# Designing a minibinder for a DUF3788 family protein

The target is a DUF3788 family protein from Opitutae.

Target sequence: MPENAFVNCPVPPTEAGVAVALGSAKFVWDEFRATLVREKIADSQVWKTHSPKWGWSLRMLKKKRTIVWLSPGRGEFAALFILGARAVAAARAAKLPRAVVAALDGAPKYPEGTGLRLVVKSPRSLRALRQLATIKAAN

Starting binder: SIEKLRKFLAKLEEEVEEAVEQVGSTSPEERELIRELSEKLAEAKDILKKAERYANKGGSGGEDDDEYEDYMDEIIMLAMNIEEVMRKLKELQ

Backbone model:
């Protein structure tokens, strides 16, 4: 579990702060967000924190629906998808990398959704992230 | 449904209370995790109330209602984080 880089921060992270925290992962963070906007999978973004110790997460939204929560760590970030049953079925039918399928198999399951969290460090993750975001948006 | 999540949160709250009761004399780290559990539960319960209010105002309350689904997703995210904090608390014992 990556720890959030912005714990006990009274204001939302700045772009410069995110760049320092993520280091080389900032490229992946920026490219993923740009892809979601360019492909109209998301149309807005909002920083959210539920408590000081939790830190800040960036919500990527399409209208009123959160597509993915992005939590900046140090040198990496976590992408959290909350997937309903239709989205899980679509994800299993997709050609996702083995590591992503394993993460989905091990993801905690709750009433009304499965919490898929992926740790992202490199551009290799971009295709799978885009696929999952598309699946979330469509289901 | 919201009712399934309400029952789940009530059960999760009982599990948190049990975990906290098993912590004897507490380190500063343990006390912080306990506070974090309490705060996250309160937030999840607040969001549940917002979802209930939304549904009562004539929101569809169904799977195709984006705002309703987003409330449900946020509750699930909070539940996931509560379980992670409980695991950290148990590992310290």
């Amino acid at each position: 579990m990556p720890e959030n880089a912005f714990v006990n921060c009274p204001v939302p992270p700045t772009e410069a702060g995110v760049a320092v925290a993520l280091g080389s992962a900032k490229f992946v963070w920026d490219e993923f967000r740009a892809t979601l906007v360019r492909e109209k999978i998301a149309d807005s973004q909002v920083w959210k924190t539920h408590s000081p110790k939790w830190g800040w997460s960036l919500r990527m939204l399409k209208k009123k629906r959160t597509i993915v929560w992005l939590s900046p760590g140090r040198g990496e970030f976590a992408a959290l998808f909350i997937l309903g049953a239709r989205a899980v079925a679509a994800a299993r039918a997709a050609k996702l990398p083995r590591a992503v399928v394993a993460a989905l198999d091990g993801a905690p399951k709750y009433p009304e959704g499965t919490g898929l969290r992926l740790v992202v460090k490199s551009p290799r993750s971009l295709r799978a992230l885009r696929q999952l975001a598309t699946i979330k948006a469509a289901n | 449904s919201i009712e399934k999540l309400r029952k789940f949160l009530a059960k999760l709250e009982e599990e948190v209370e049990e975990a906290v009761e098993q912590v004897g004399s507490t380190s500063p780290e343990e006390r912080e995790l306990i506070r974090e559990l309490s705060e996250k539960l309160a937030e999840a319960k607040d969001i549940l109330k917002k979802a209930e209010r939304y549904a009562n105002k004539g929101g569809s309350g169904g799977e195709d209602d984006d705002e309703y689904e987003d409330y449900m997703d946020e509750i699930i995210m909070l539940a996931m984080n509560i379980e992670e904090v409980m695991r950290k608390l148990k590992e310290l014992q």

Every structure and outcome here is a computed prediction, with no lab measurement behind it.

## 1. E43K/E74D/N81L

We edit the best binder so far, called the template, which for now is the starting sequence. On helix 2, E43 rests against target H50. On helix 3, E74 touches target K48, H50 and W69, and N81 touches target W54.

The modelled interaction gets weaker. K43 has no steady partner, while L81 reaches both H50 and W54. D74 keeps the K48 salt bridge but loses H50 and W69, perhaps because aspartate is one carbon shorter.

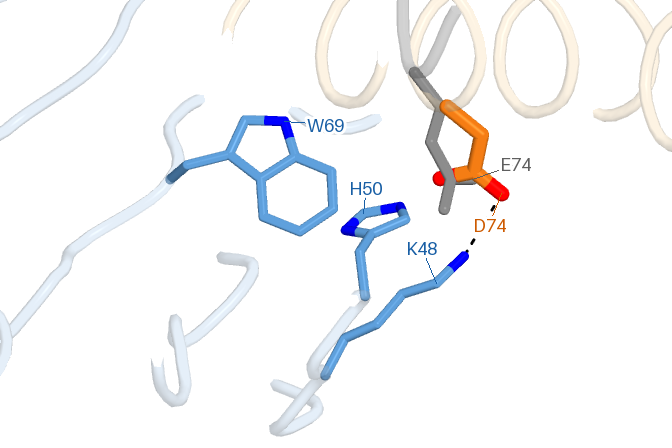
E74D beside target K48, H50 and W69, with the old side chain gray, the new one orange and target residues blue. These views use one predicted model apiece and draw its polar contacts as dashes; the discussion ignores those that don't recur across predictions.

## 2. I47Y/I76L/M80I

Binder I47 has no steady contact. On helix 3, I76 lies against target I82, Y110, E112 and G113, and M80 against target L80, P108, Y110 and G115.

This time the modelled interaction is much weaker. Y47 finds nothing, L76 loses G113, and I80 keeps only Y110. A branched isoleucine probably cannot follow the surface as a long, flexible methionine does.

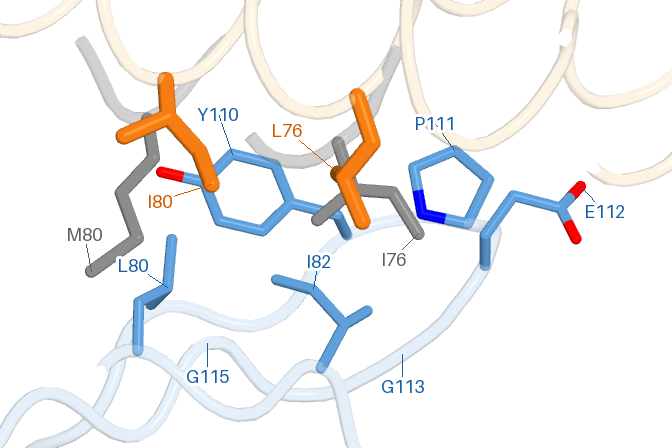
M80I and I76L among target L80, I82, Y110 and G115.

## 3. K4S/E39A/E84S

Binder K4 grazes target P111 and E112, and E39 grazes target S51. E84, on helix 3, touches target M1 and pairs with target R117.

The edits weaken the modelled interaction. S4 remains marginal, A39 is out of contact, and S84 only brushes M1. The lost R117 salt bridge is the likeliest cost.

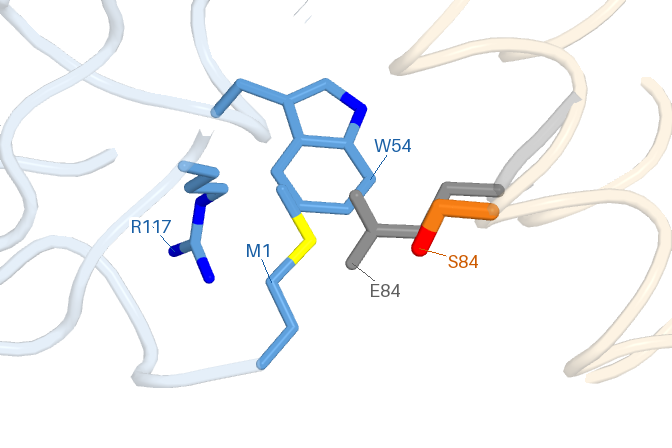
E84S with target M1, W54 and R117.

## 4. E69F/E74P/E83H

Here three helix 3 glutamates change. E69 pairs with target R65, E74 holds target K48, H50 and W69, and E83 hydrogen-bonds to target Y110.

The modelled interaction weakens sharply, and the binder shifts position. H83 keeps its hydrogen bond, but both salt bridges go. Proline also lacks the backbone NH a helix relies on, which may add to the damage.

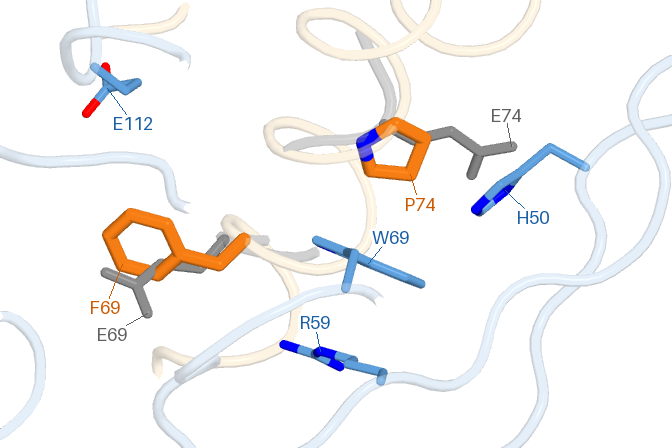
E74P and E69F near target H50, R59, W69 and E112, with the old binder laid onto the new pose.

## 5. K4D/L5F/K40L

On helix 1, K4 skims target P111 and E112, while L5 sits against both. On helix 2, K40 leans on target W54.

We get a stronger modelled interaction, and this design becomes the template. F5 keeps both partners, and its ring may cover the proline better. Elsewhere, binder Y68 gains a hydrogen bond to E112, and binder D64 pairs with target R86. L40 makes little contact and D4 sits near the like-charged E112, so not every edit need be helping.

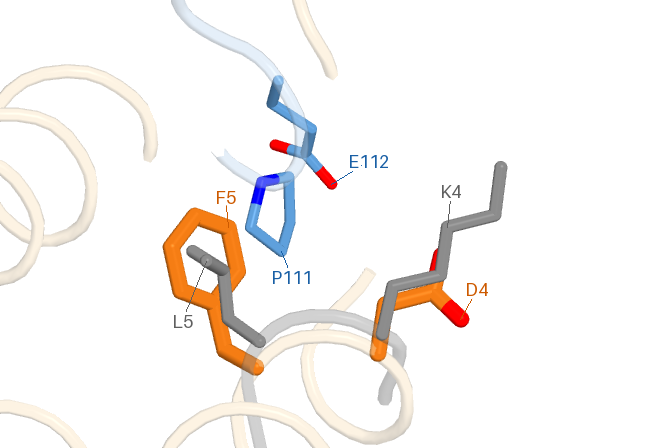
L5F and K4D against target P111 and E112.

## 6. P28A/M72Y/M77I

Binder P28 has no steady partner, M72 brushes target E112, and M77, in the middle of helix 3, contacts target H50, W69 and L80.

The modelled interaction stays about the same, so we keep the template. Y72 settles against E112, and I77 trades H50 for target I82. These gains may be offset by lost salt bridges to target R86 and K64.

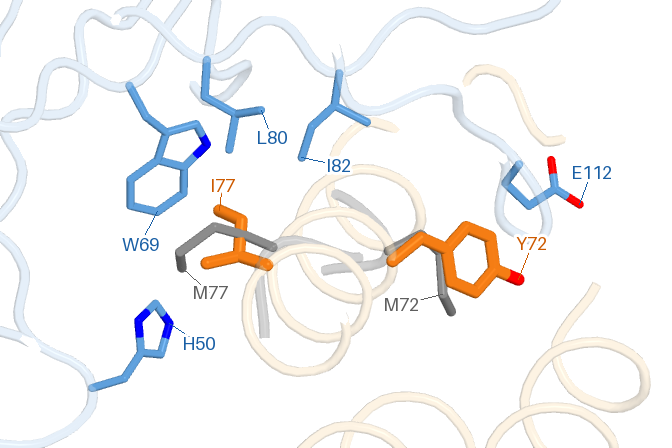
M77I and M72Y with target H50, W69, L80, I82 and E112.

## 7. M77I/L78K/V85T

All three edits are on helix 3. M77 touches target H50, W69 and L80, L78 also touches H50, and V85 touches target W54.

The modelled interaction strengthens, and we carry all three forward. I77 keeps methionine's partners and adds target I82. K78 hydrogen-bonds to the H50 backbone, while T85 only skims W54. Since M77I also appears in the neutral design 6, the gain may depend on the new lysine or on the combination.

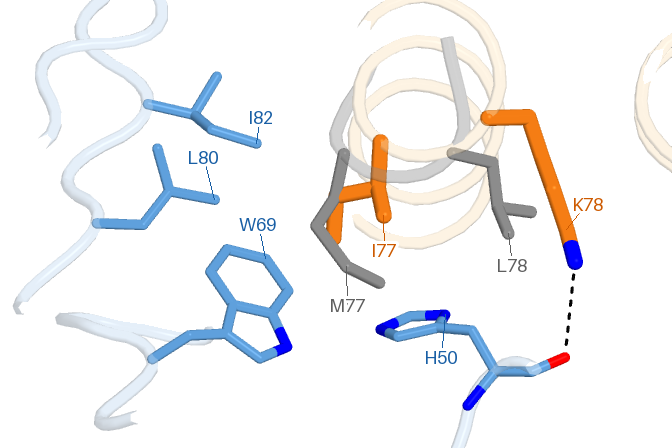
M77I and L78K near target H50, W69, L80 and I82.

## 8. D73L/I76N/I77A

Binder D73, I76 and I77 all touch target I82. I76 also meets target Y110, and I77 meets target H50, W69 and L80.

The modelled interaction becomes far weaker, with no reliable placement of the binder. We cannot read new contacts, but making one isoleucine polar and truncating the other plausibly strips away the interface's hydrophobic center.

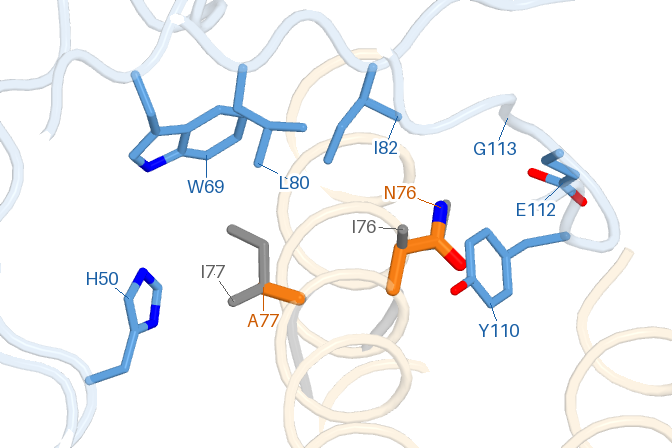
I77A and I76N laid onto the earlier pose, beside target W69, L80, I82 and Y110.

## 9. F5I/E63D/E69A

Binder F5 covers target P111 and E112. The loop residue E63 pairs with target R86, and E69 pairs with target R65 and K136.

The result is a weaker modelled interaction. I5 keeps its partners, but neither D63 nor A69 makes steady contact, and binder Y68 leaves E112. Lost charge pairing with this basic patch is a likely cause.

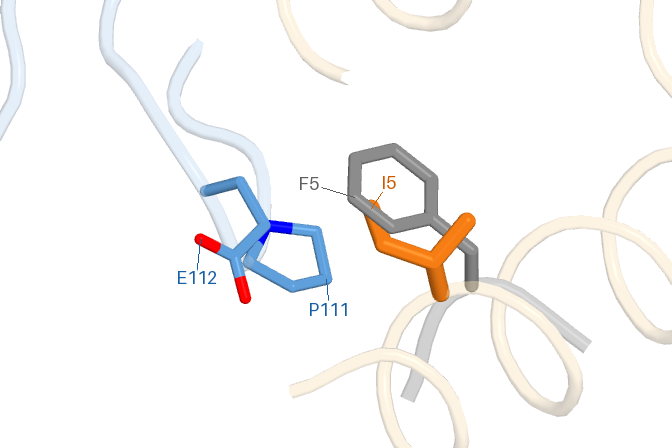
F5I next to target P111 and E112.

## 10. L33Y/E36L/E74L

On helix 2, L33 has no steady contact, while E36 pairs with target K53 and hydrogen-bonds to target W54. E74 pairs with target K48.

Again the modelled interaction gets weaker. Y33 and L36 lie against K53, and L74 against target W69. Nonpolar contact apparently does not repay the lost polar bonds here, and losing K48 echoes design 4.

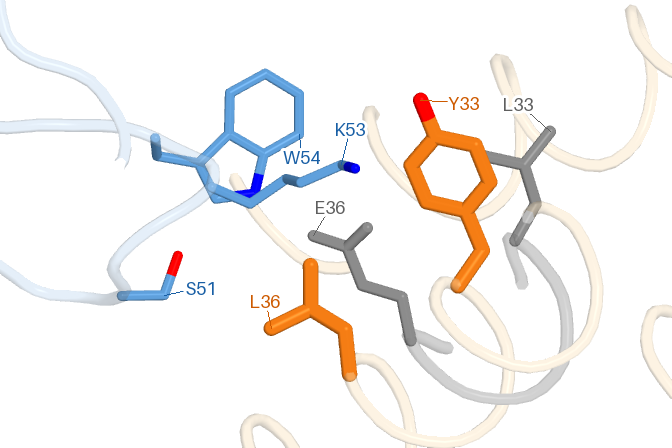
E36L and L33Y by target S51, K53 and W54.

## 11. L33A/D73L/E74R/I76T

Binder L33 is without a steady partner. D73 touches target I82, E74 pairs with target K48, and I76 touches I82 and target Y110.

These edits leave the modelled interaction much weaker. L73 adds target W69, but the smaller T76 loses I82. R74 only grazes target H50, and its positive charge probably suits the neighborhood of K48 poorly.

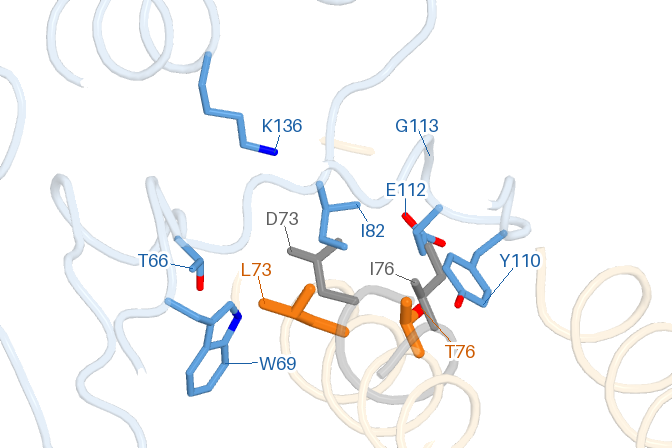
I76T and D73L among target W69, I82, Y110 and K136.

## 12. E63Y/I77M/M80E

Binder E63 pairs with target R86. I77 contacts target H50, W69, L80 and I82, and M80 contacts L80 along with target Y110 and G115.

A much weaker modelled interaction follows. Y63 has no steady partner, and M77 gives up I82. E80 bonds to Y110 and target R117 but leaves L80 and G115, while binder E83 loses Y110. New polar bonds seem a poor substitute for methionine's fit.

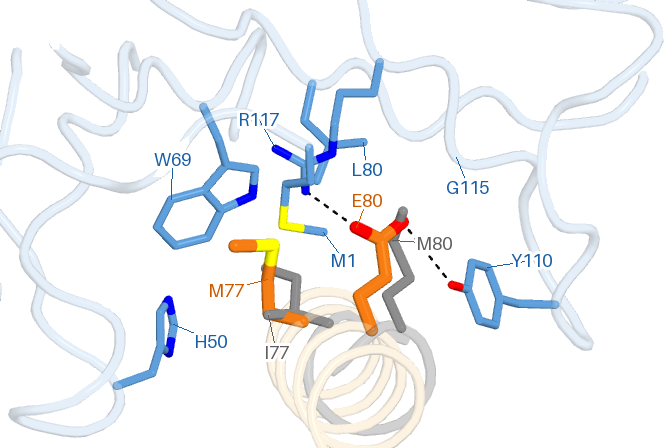
M80E and I77M with target W69, L80, Y110, G115 and R117.

## 13. F5Y/D73F/M80Q/E83Y

Binder F5 touches target P111 and E112, and D73 touches target I82. M80 lies on target L80, Y110 and G115, while E83 hydrogen-bonds to Y110.

The modelled interaction weakens greatly, and the pose moves. Y5 adds a hydrogen bond to E112, and F73 reaches target S57, W69 and L80. Q80 and Y83 both leave Y110, suggesting that the new rings cannot compensate for losing that hold.

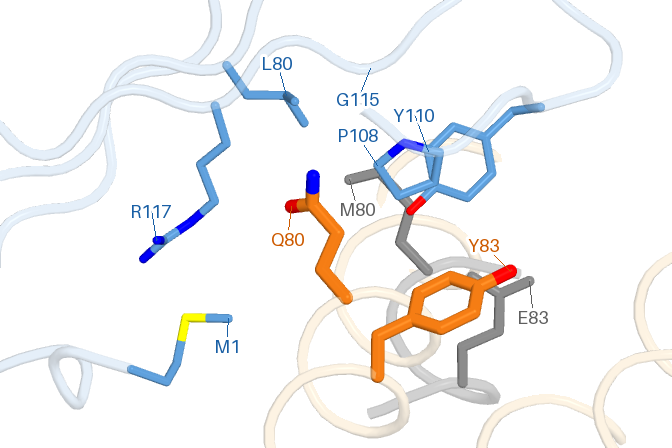
M80Q and E83Y near target L80, P108, Y110 and R117.

## 14. D4W/E36Y/E69F

Binder D4 brushes target P111, E36 bonds to target K53 and W54, and E69 pairs with target R65 and K136.

The modelled interaction is far weaker. All three rings find contacts: W4 with P111, Y36 with target H50 and W54, and F69 with R65. Yet the salt bridges vanish, and binder I77 and K78 lose H50, so added bulk may be disturbing the fit.

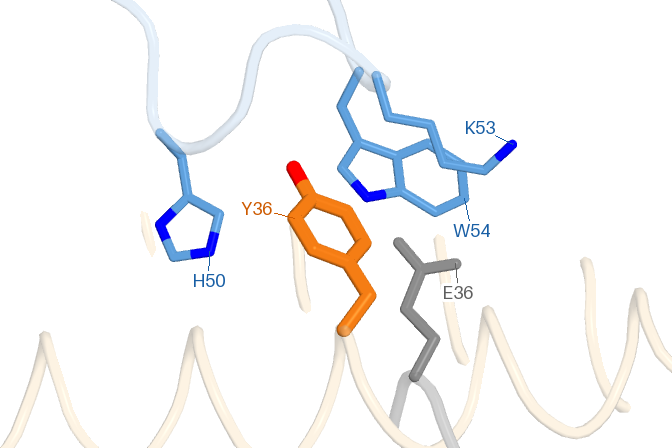
E36Y beside target H50, K53 and W54.

## 15. E36V/D70N/N81L/K88R

Binder E36 bonds to target K53 and W54. On helix 3, D70 pairs with target R59, N81 touches W54, and K88 has no steady contact.

The modelled interaction gets stronger, giving us a new template. V36 rests on K53, N70 hydrogen-bonds to the backbone of target K64, and L81 spans target H50 and W54. Binder D64 and D73 gain salt bridges to target R86 and K136, possibly offsetting the two lost and R88's nearness to the like-charged K53. Leucine plausibly suits the two rings, but N81L also appears in the weaker design 1, so it cannot take sole credit.

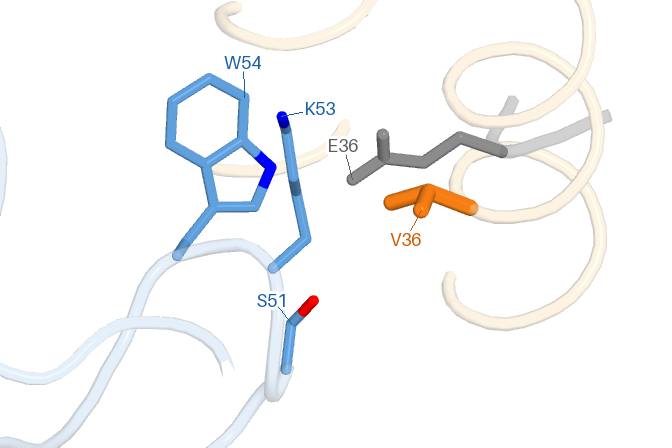
E36V with target S51, K53 and W54.

## 16. F8L/L40Y/E74Q

On helix 1, F8 lies against target Y110 and P111. Binder L40 skims target H50 and S51, and E74 bonds to target K48 and H50.

Here the modelled interaction weakens. L8 keeps its partners, and Y40 hydrogen-bonds to S51 and target W54. Q74, similar to glutamate in size but uncharged, has no steady contact, which suggests that the charge matters.

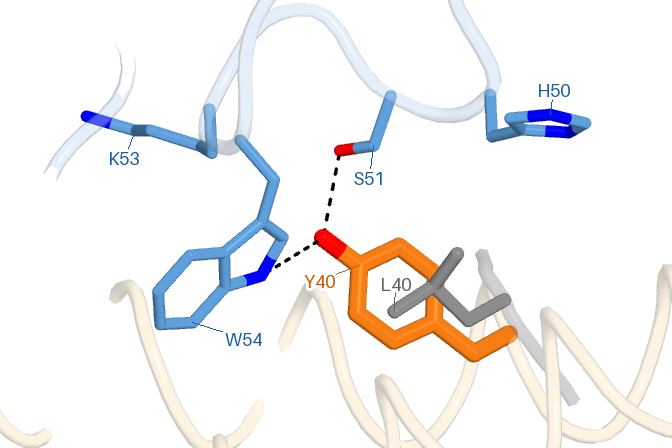
L40Y among target H50, S51, K53 and W54.

## 17. E32D/G62E/D64A/D66Y

Binder E32 pairs with target K53. In the loop, G62 has no steady partner and D64 pairs with target R86. D66 touches target R65.

The modelled interaction is essentially unchanged, and the template stays. D32 keeps its salt bridge, Y66 keeps R65, and neither E62 nor A64 makes steady contact. The pairing at binder position 64 looks dispensable.

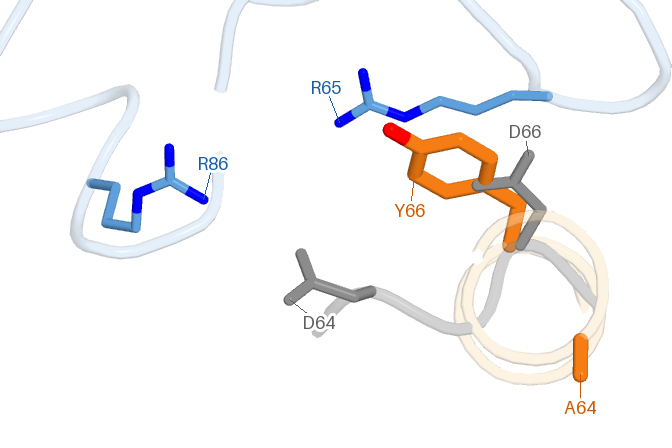
D66Y and D64A near target R65 and R86.

## 18. F8I/E32A/E69K

Binder F8 touches target Y110 and P111, E32 pairs with target K53, and E69 pairs with target R65 and K136.

The modelled interaction comes out weaker. I8 loses Y110 and A32 loses K53. K69 hydrogen-bonds to the backbone of target N139, but sits near R65 and target R86, where repulsion is likely.

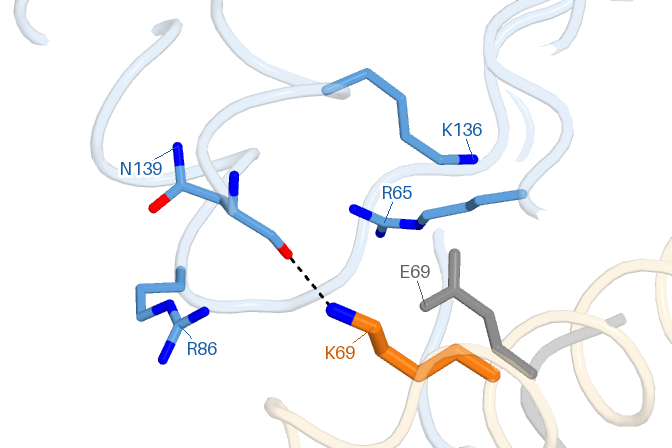
E69K with target R65, R86, K136 and N139.

## 19. E69W/I77F/M80W

Binder E69 pairs with target R65 and K136. I77 contacts target H50, W69 and I82, and M80 contacts target L80, Y110 and G115.

The modelled interaction gets weaker. Binder W69 moves onto target I82, G84 and E112, giving up its salt bridges. F77 exchanges I82 for target S57 and L80, while W80 turns to target M1 and R117. The rings may be too large to preserve the original fit.

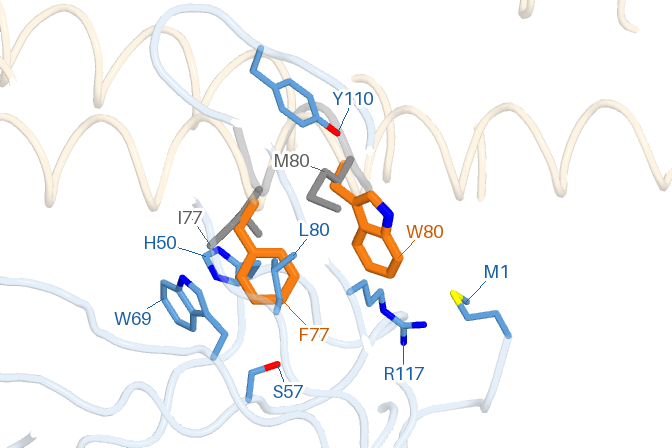
I77F and M80W among target H50, W69, L80, Y110 and R117.

## What this target wants

Design 15 is the best overall, combining its own edits with those of designs 5 and 7. Its modelled interaction is far stronger than the starting binder's, and its interface is confidently predicted.

Final binder: SIEDFRKFLAKLEEEVEEAVEQVGSTSPEERELIRVLSELLAEAKDILKKAERYANKGGSGGEDDDEYENYMDEIIIKAMLIEETMRRLKELQ

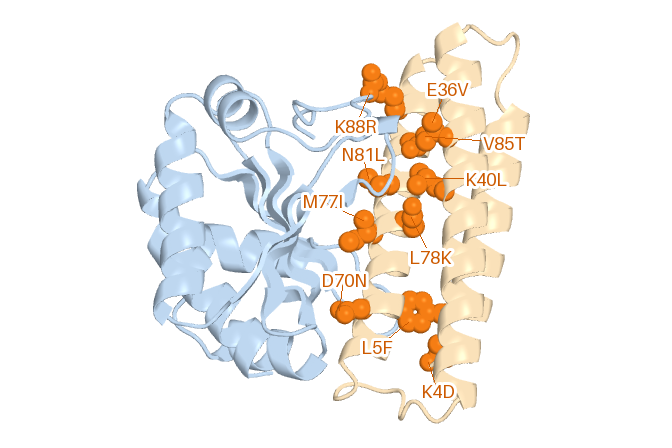
The final complex, with the target pale blue, the binder pale orange and the changed side chains as orange spheres.

Because edits always come in groups, individual preferences remain inferences. The predictions favor a hydrophobic center on helix 3: binder I76 against target I82 and Y110, isoleucine or methionine at 77 against target H50 and W69, and M80 against target L80, Y110 and G115. Every design replacing I76 or M80 has a weaker modelled interaction.

Around that center, they favor acids: binder E69 facing target R65 and K136, D73 also facing K136, and E74 reaching target K48 and H50. At the edges, the best design sets binder F5 and F8 on the target's Y110 to E112 loop, E83 on Y110, K78 on H50, and L81 on H50 and target W54. Binder positions 36, 64 and 70 seem able to do without their salt bridges.

The predictions argue against removing or reversing the acids at 69, 73 and 74, shrinking the hydrophobic center or making it polar, and adding large rings to it just to gain contact.